The target here was a GmrSD restriction endonucleases N-terminal domain-containing protein from Gammaproteobacteria, and the chain modelled may be only one domain of it. The site posed a mixed chemical problem. One side was a helix whose exposed residues included Y28, R29, C32, E33, V35 and E36, running into a loop at G38. The other was a stretch from I122 to D135, with N123, D124, K125, Y132, F133 and S134 between. Acids, bases, aromatic rings and small greasy patches therefore sat close together, and a binder had to answer the charges without leaving the nonpolar parts uncovered.

The target sequence was: MSVNNRIPKPIDLGRTRDFRVEDAVISYRKHCEAVEAGLPLKRTVEAERYACGFPLPSFQRPAVWTTEQKAKFIESIFLGLHIGTYCVHESDWTGVAEAKIVPFSGWLLDGQQRLLTIEDYINDKFKVFDLYFSDLTKAEVRRFMNTPFKRHEVALHDEAKIKDLYNRLSFGGTAHTEDQRAV

The binder was a minibinder of 73 residues, and its starting sequence was: MDEYKEVHREISKQGDNLKAAYDAFLKMDKKYGVFSKKERDAVTKQYKKLKKKGYKSASVFSYWFYRKFVKPR

Nothing in what follows was measured in a laboratory: the structures and the effects on binding are all computational predictions, and whether any of these designs really binds is unknown.

In the starting model, the binder's helix 1 faced the target's second stretch. K5 formed a salt bridge with D135, H8 rested against N123, and S12 hydrogen-bonded to the backbone of N123. R9 did the most, pairing with both D124 and D135, hydrogen-bonding to S134 and lying against Y132. Helices 3 and 4 faced the target's helix. There K49 hydrogen-bonded to the backbone of E36, Y55 and V60 covered V35, Y63 lay over Y28, R29 and C32, and W64 and R67 both engaged E36. Each mutant below was built on the best design so far, the current lead, and compared with it.

The first mutant carried H8→F in helix 1 and V60→A in helix 4. According to the prediction, this variant bound the target better than the starting design, and it became the current lead. H8 had touched only the target's N123; F8 reached both N123 and D124. A60, though smaller than valine, kept its contacts with C32 and V35. Nearby, Y63 gave up Y28 but gained E33, and S59 lost its hydrogen bonds to Y28. A plausible reason for the gain is the larger nonpolar surface of phenylalanine, but the two mutations came together and neither can claim the credit.

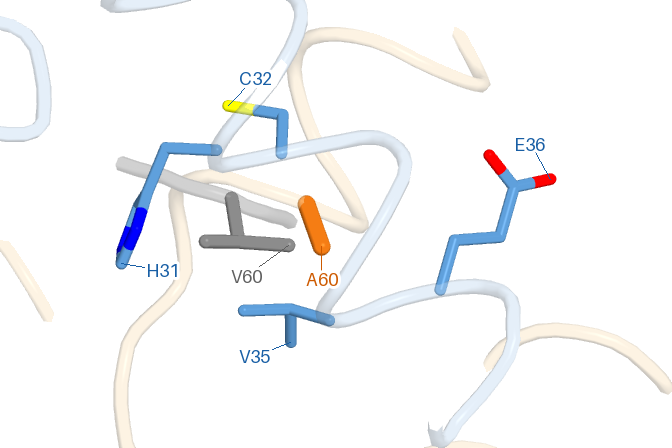
Close-up of V60→A, with the old side chain in gray, the new one in orange and the target's H31, C32, V35 and E36 in blue. In every panel, a dashed line is a polar contact in that particular model; the text counts only contacts that most of the models share.

The next mutant combined Q46→E in helix 3 with A60→M in helix 4. Predicted binding of the binder to the target, given this pair, dropped sharply, and the current lead stayed as it was. Q46 had only grazed the target's E36, while A60 had sat against C32 and V35. The model gave no trustworthy placement for the mutant, so its new contacts cannot be read. Putting a negative charge near E36 probably did not help, but the long methionine is an equally open suspect.

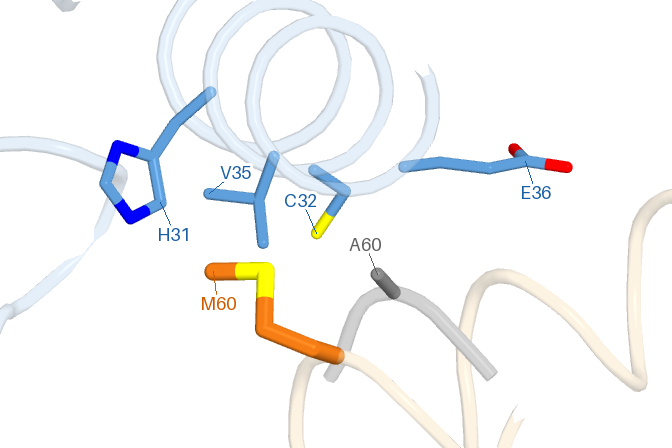
Close-up of A60→M, with the target's H31, C32, V35 and E36.

Another mutant paired Y55→V, in a loop, with Y63→E in helix 4. Per the run, the pair appeared to be neutral, and the current lead was kept. V55 still covered the target's V35. E63 held on to R29 and C32 and added a salt bridge with R29, but lost its contact with E33. Elsewhere, L50 gained contact with E36 while K49 and W64 lost theirs. The new charge pair may have made up for what went missing, which would fit a result that hardly moved.

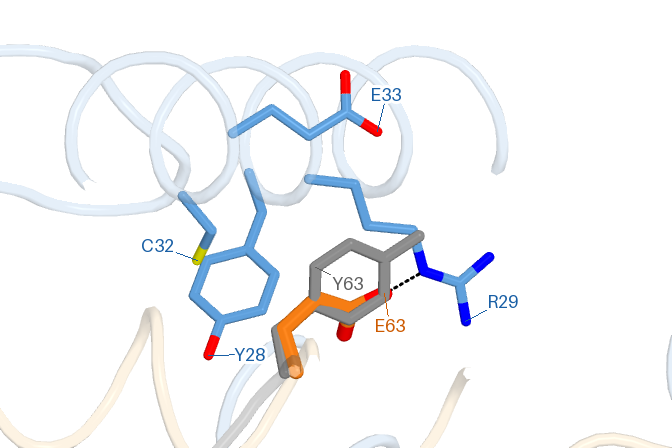
Close-up of Y63→E, with the target's Y28, R29, C32 and E33.

Then came S12→N in helix 1 with K53→R in helix 3. According to the prediction, this variant bound the target better than the current lead, and it took over that role. N12 kept everything S12 had done: the hydrogen bond to the backbone of the target's N123 and the contacts with N123 and K125. R53 stayed against G38 and added a hydrogen bond to the backbone of E36. That extra bond is the only visible gain, so it may have contributed, but the pair does not separate the two effects.

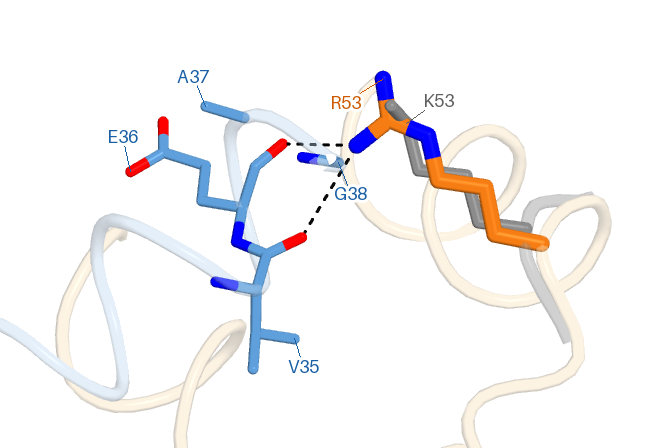
Close-up of K53→R, with the target's V35, E36, A37 and G38.

The following mutant changed R67→A in helix 4 and R73→Y at the chain's loose end. Predicted binding, given these mutations, dropped by a large margin, and the current lead was unchanged. R67 had formed a salt bridge with the target's E36; A67 had no steady contact. R73 had only brushed K138, and Y73 touched nothing reliably. K49 picked up a salt bridge with E36, yet W64 lost its contact there. The likeliest reason is the lost positive charge at 67, though R73→Y was also present.

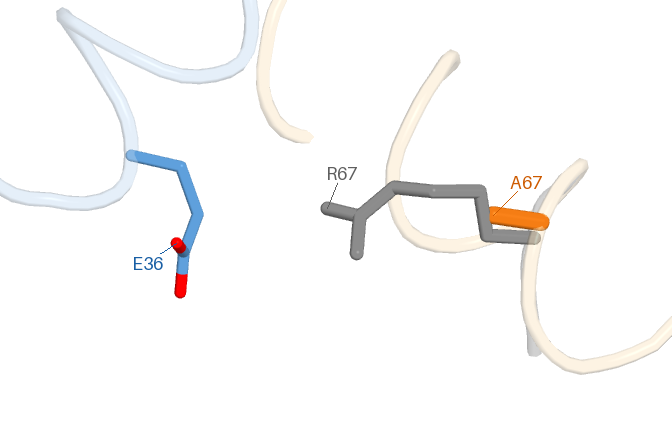
Close-up of R67→A, with the target's E36.

Position 67 was altered again in a mutant with R67→I and V70→M, both in helix 4. Per the run, the pair appeared to compromise binding, by a plain rather than a large margin, and the current lead stayed. Isoleucine, like alanine, cannot pair with the target's E36, and it found no steady contact of its own. M70 grazed S134 much as V70 had. Q46 and K49 both formed new polar contacts with E36, and Y63 hydrogen-bonded to E33, but these evidently did not restore the predicted binding. Loss of the charge at 67 is again the simplest inference.

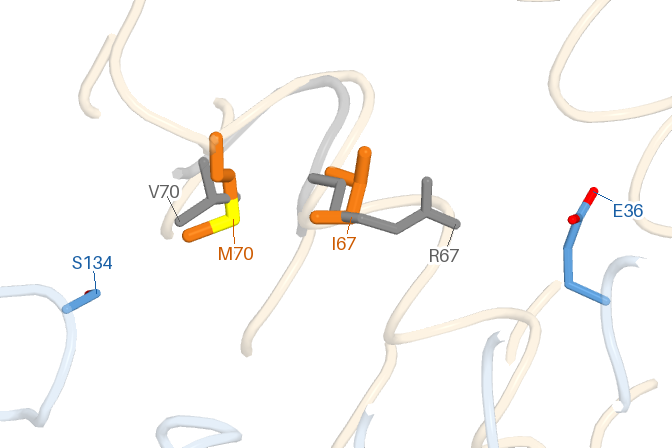
Close-up of R67→I and V70→M, with the target's E36 and S134.

A mutant with R9→K in helix 1 and L50→F in helix 3 came next. According to the prediction, this variant bound the target far worse than the current lead, which was retained. R9 had held D124, D135, S134 and Y132 at once; K9 only skimmed Y132. F50 gained firmer contact with the target's V35 and E36, but the whole binder shifted. K5 lost its hold on S134 and D135, while D16 formed new bonds to the target's R49. Lysine keeps the positive charge, so charge alone was apparently not enough at position 9, although L50→F could have helped cause the shift.

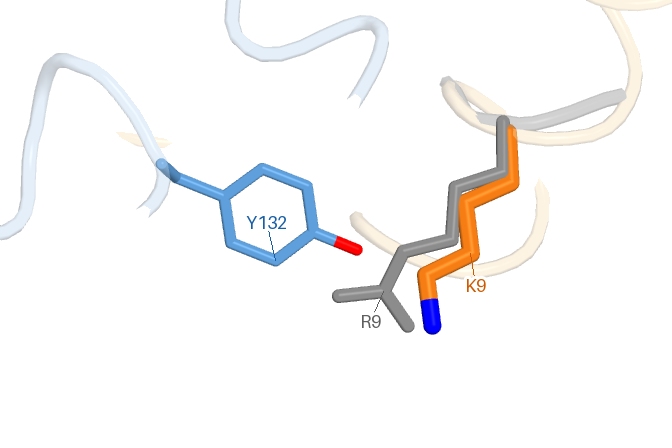
Close-up of R9→K, with the old binder laid onto the new pose and the target's Y132 shown.

Next were N12→L in helix 1 and Y55→L in the loop. Predicted binding, given this pair, dropped heavily, and the current lead stood. N12 had hydrogen-bonded to the backbone of the target's N123 and lain against K125; Y55 had covered V35. No reliable pose emerged for the mutant. Leucine's side chain cannot hydrogen-bond, so the loss at position 12 is a reasonable suspect, but the pair leaves Y55→L open too.

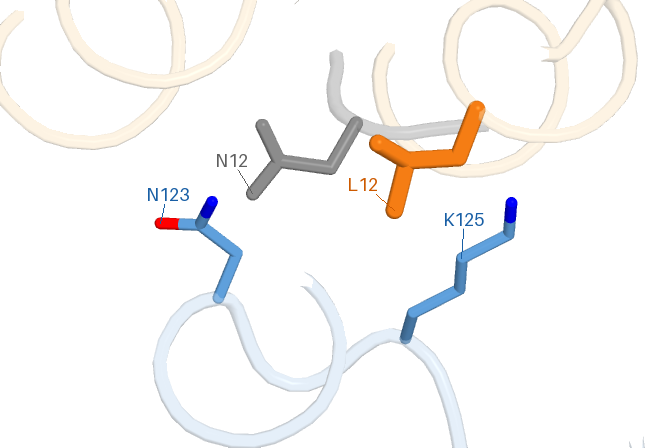
Close-up of N12→L, with the target's N123 and K125.

The mutant after that held E39→D and R53→Q, both in helix 3. Per the run, the two together appeared to be neutral, and the current lead was kept. Residue 39 had no steady contact with the target before or after. Q53 lost arginine's hydrogen bond to the backbone of E36 and merely skimmed the target from V35 to G38. The simplest inference is that R53's contacts were worth little in the prediction.

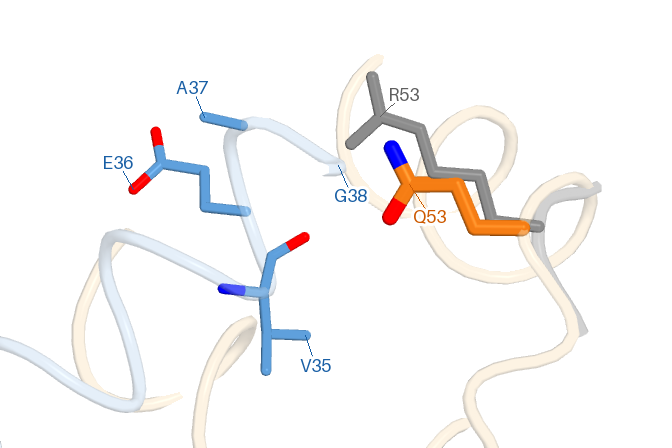
Close-up of R53→Q, with the target's V35, E36, A37 and G38.

Two aromatic residues were replaced together in the next mutant: F8→S in helix 1 and W64→H in helix 4. According to the prediction, it bound the target far worse than the current lead, which remained in place. F8 had covered the target's N123 and D124, and W64 had lain against E36. The mutant had no dependable pose to inspect. Both changes removed nonpolar surface, which probably mattered, but the share of each is unknown.

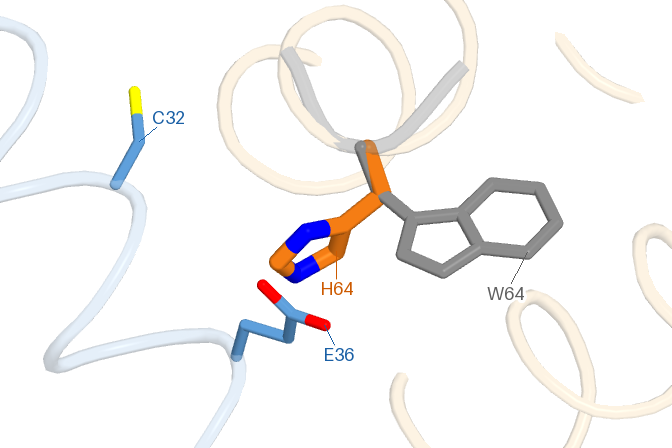
Close-up of W64→H, with the variant laid onto the earlier design's pose and the target's C32 and E36 shown.

Helix 1 was changed twice in the mutant with R9→Y and N12→D. Predicted binding, given both mutations, dropped greatly, and the current lead was not replaced. Here R9's salt bridges with D124 and D135 were at stake, along with N12's hydrogen bond to the backbone of N123. The model could not place this mutant with confidence. Tyrosine has no positive charge to offer two acids, and aspartate adds a negative one nearby, so the pair probably made this stretch less compatible with the target.

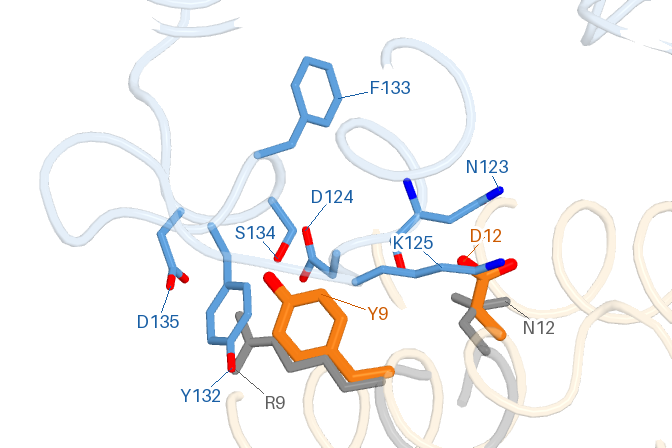
Close-up of R9→Y and N12→D, with the variant laid onto the earlier design's pose and the target's N123, D124, K125, Y132, F133, S134 and D135 shown.

The next mutant joined Q46→V in helix 3 to Y55→V in the loop. Per the run, the pair appeared to boost binding, and this mutant became the current lead. The direct contacts barely changed: V46 grazed the target's E36 as Q46 had, and V55 still covered V35. The differences lay beside them, where K49 gained a salt bridge with E36 and L50 now rested against V35. These neighbours may account for the gain, but the contacts do not show which mutation brought it. Y55→V had made no clear difference earlier, alongside Y63→E.

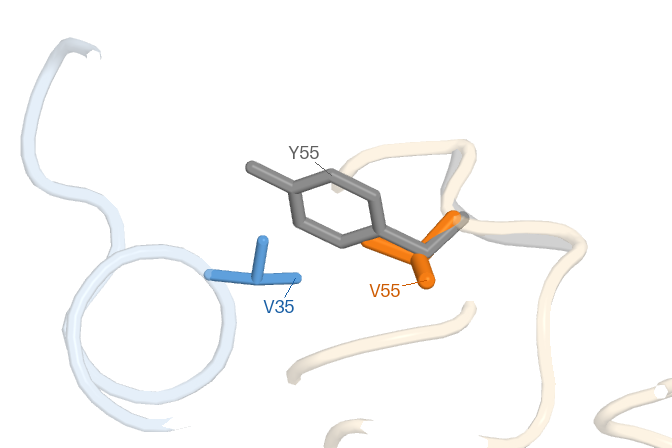
Close-up of Y55→V, with the target's V35.

K5→N in helix 1 and S59→W in helix 4 made up the following mutant. According to the prediction, it bound the target far worse than the current lead, which was kept. K5 had formed a salt bridge with D135 and a hydrogen bond to the backbone of S134, while S59 had rested against Y28. No trustworthy pose was obtained. Asparagine is neutral and cannot replace the salt bridge, and tryptophan is far bulkier than serine; either could have been responsible.

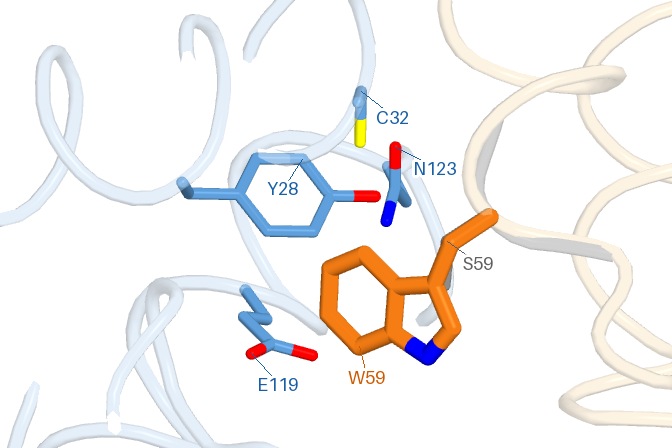
Close-up of S59→W, with the variant laid onto the earlier design's pose and the target's Y28, C32, E119 and N123 shown.

R53→Q returned, this time with S62→A in helix 4. Predicted binding, given these two mutations, stayed level, and the current lead was unchanged. R53 had hydrogen-bonded to the backbone of the target's V35 and E36 and lain against G38; Q53 only skimmed that stretch. S62 had just grazed N123, and A62 lost even that. As before, the contacts lost at 53 seem to have carried little weight.

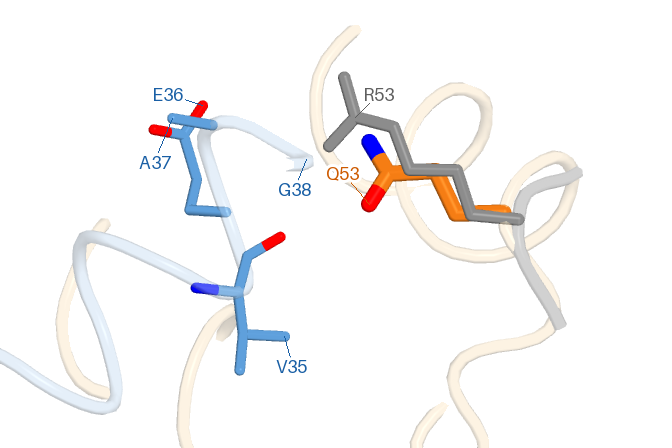
Close-up of R53→Q in this mutant, with the target's V35, E36, A37 and G38.

R9→Y also returned, now with Y66→F in helix 4. Per the run, the pair appeared to compromise binding severely, and the current lead stayed. Y9 barely met the target's Y132 and had none of arginine's bonds to D124, D135 and S134. F66 gained contact with N123 and D124, but the binder shifted, K5 let go of S134 and D135, and D16 bonded to the target's R49 instead. The missing positive charge at position 9 is the likeliest reason.

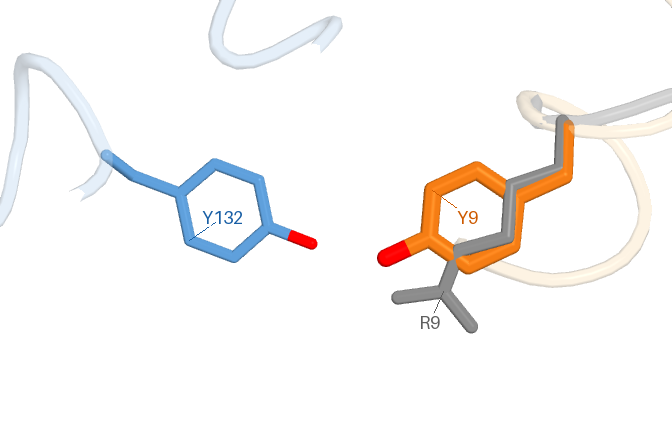
Close-up of R9→Y, with the old binder laid onto the new pose and the target's Y132 shown.

A further mutant set R9→I beside Y66→D. According to the prediction, it bound the target far worse than the current lead, which was again retained. Isoleucine can neither pair with D124 and D135 nor hydrogen-bond to S134. Y66 had only brushed R29 and F133, so it had less to lose directly. The mutant's own pose was too uncertain to read, and an effect from D66 cannot be excluded.

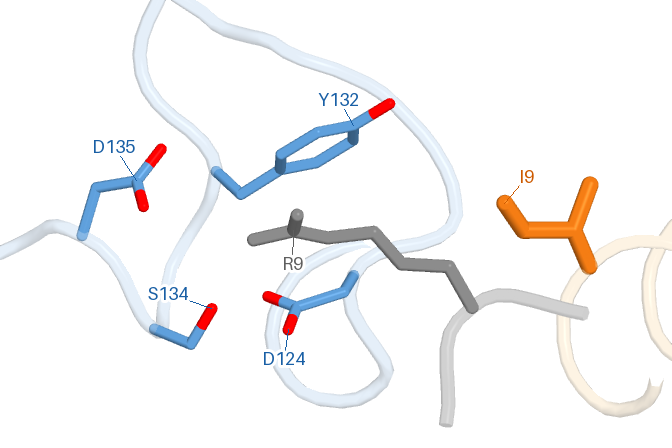
Close-up of R9→I, with the target's D124, Y132, S134 and D135.

The mutant with R53→K in helix 3 and R67→K in helix 4 swapped one basic residue for another at both positions. Predicted binding, given the pair, stayed level, and the current lead was not displaced. K53 kept its contact with the target's G38 but lost the hydrogen bonds to the backbone of V35 and E36. K67 formed a salt bridge with E33, which R67 had only grazed in this lead. Keeping the positive charge at 67 probably helped the design hold its ground.

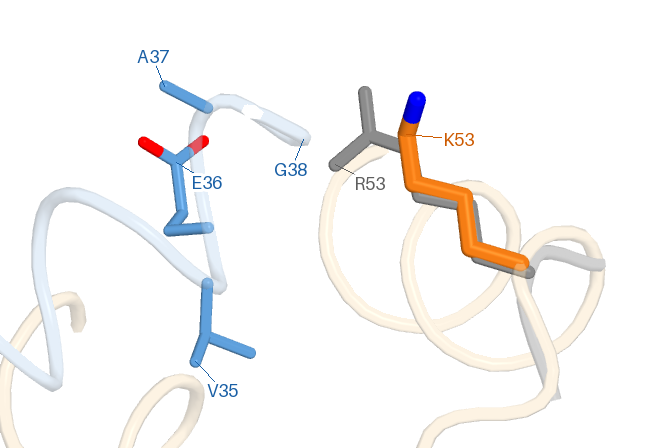
Close-up of R53→K, with the target's V35, E36, A37 and G38.

That left the Q46→V, Y55→V mutant as the overall best. It differed from the start by H8→F, S12→N, Q46→V, K53→R, Y55→V and V60→A, and was predicted to bind far better than the starting design. Its sequence was: MDEYKEVFREINKQGDNLKAAYDAFLKMDKKYGVFSKKERDAVTKVYKKLKKRGVKSASAFSYWFYRKFVKPR

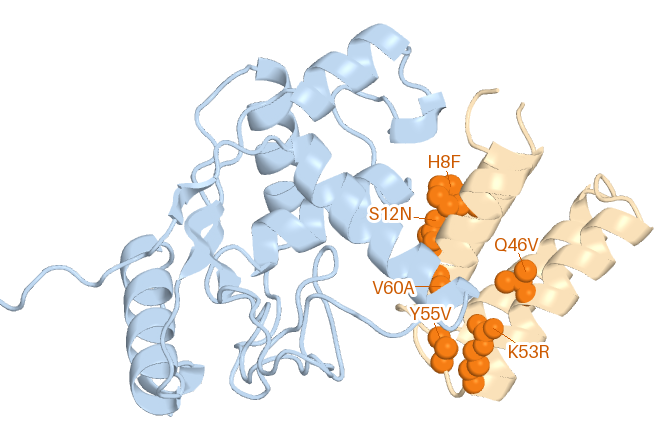
The whole final complex, with the target in pale blue, the binder in pale orange and the side chains that differ from the start as orange spheres.

Taken together, the predictions favored a binder that met this target's acids with well-placed bases and covered its small nonpolar patches with side chains of modest size. Position 9 gave the most consistent signal. Lysine, tyrosine and isoleucine there all accompanied large losses, so arginine, which reached D124, D135, S134 and Y132 together, was the choice to protect, even though every test included a second mutation. K5 probably deserved the same care for its salt bridge with D135, but it was changed only once, beside S59→W. At 67, a positive charge seemed to suit the acids E33 and E36: alanine and isoleucine accompanied losses, while lysine held level.

Position 12 appeared to want a small polar side chain that could hydrogen-bond to the backbone of N123. Asparagine came in with a gain, and leucine and aspartate with large losses, always in company. Phenylalanine suited position 8 in the lead, and replacing it with serine, together with W64→H, went badly. Against V35 and C32, valine at 55 and alanine at 60 were compatible with the best design; leucine at 55 and methionine at 60 appeared only in mutants that fared far worse. At 46, valine was part of a gain and glutamate part of a large loss, so a negative charge facing E36 was best avoided. Position 53 was tolerant: arginine, lysine and glutamine gave much the same prediction, a reminder that a visible hydrogen bond need not be a valuable one.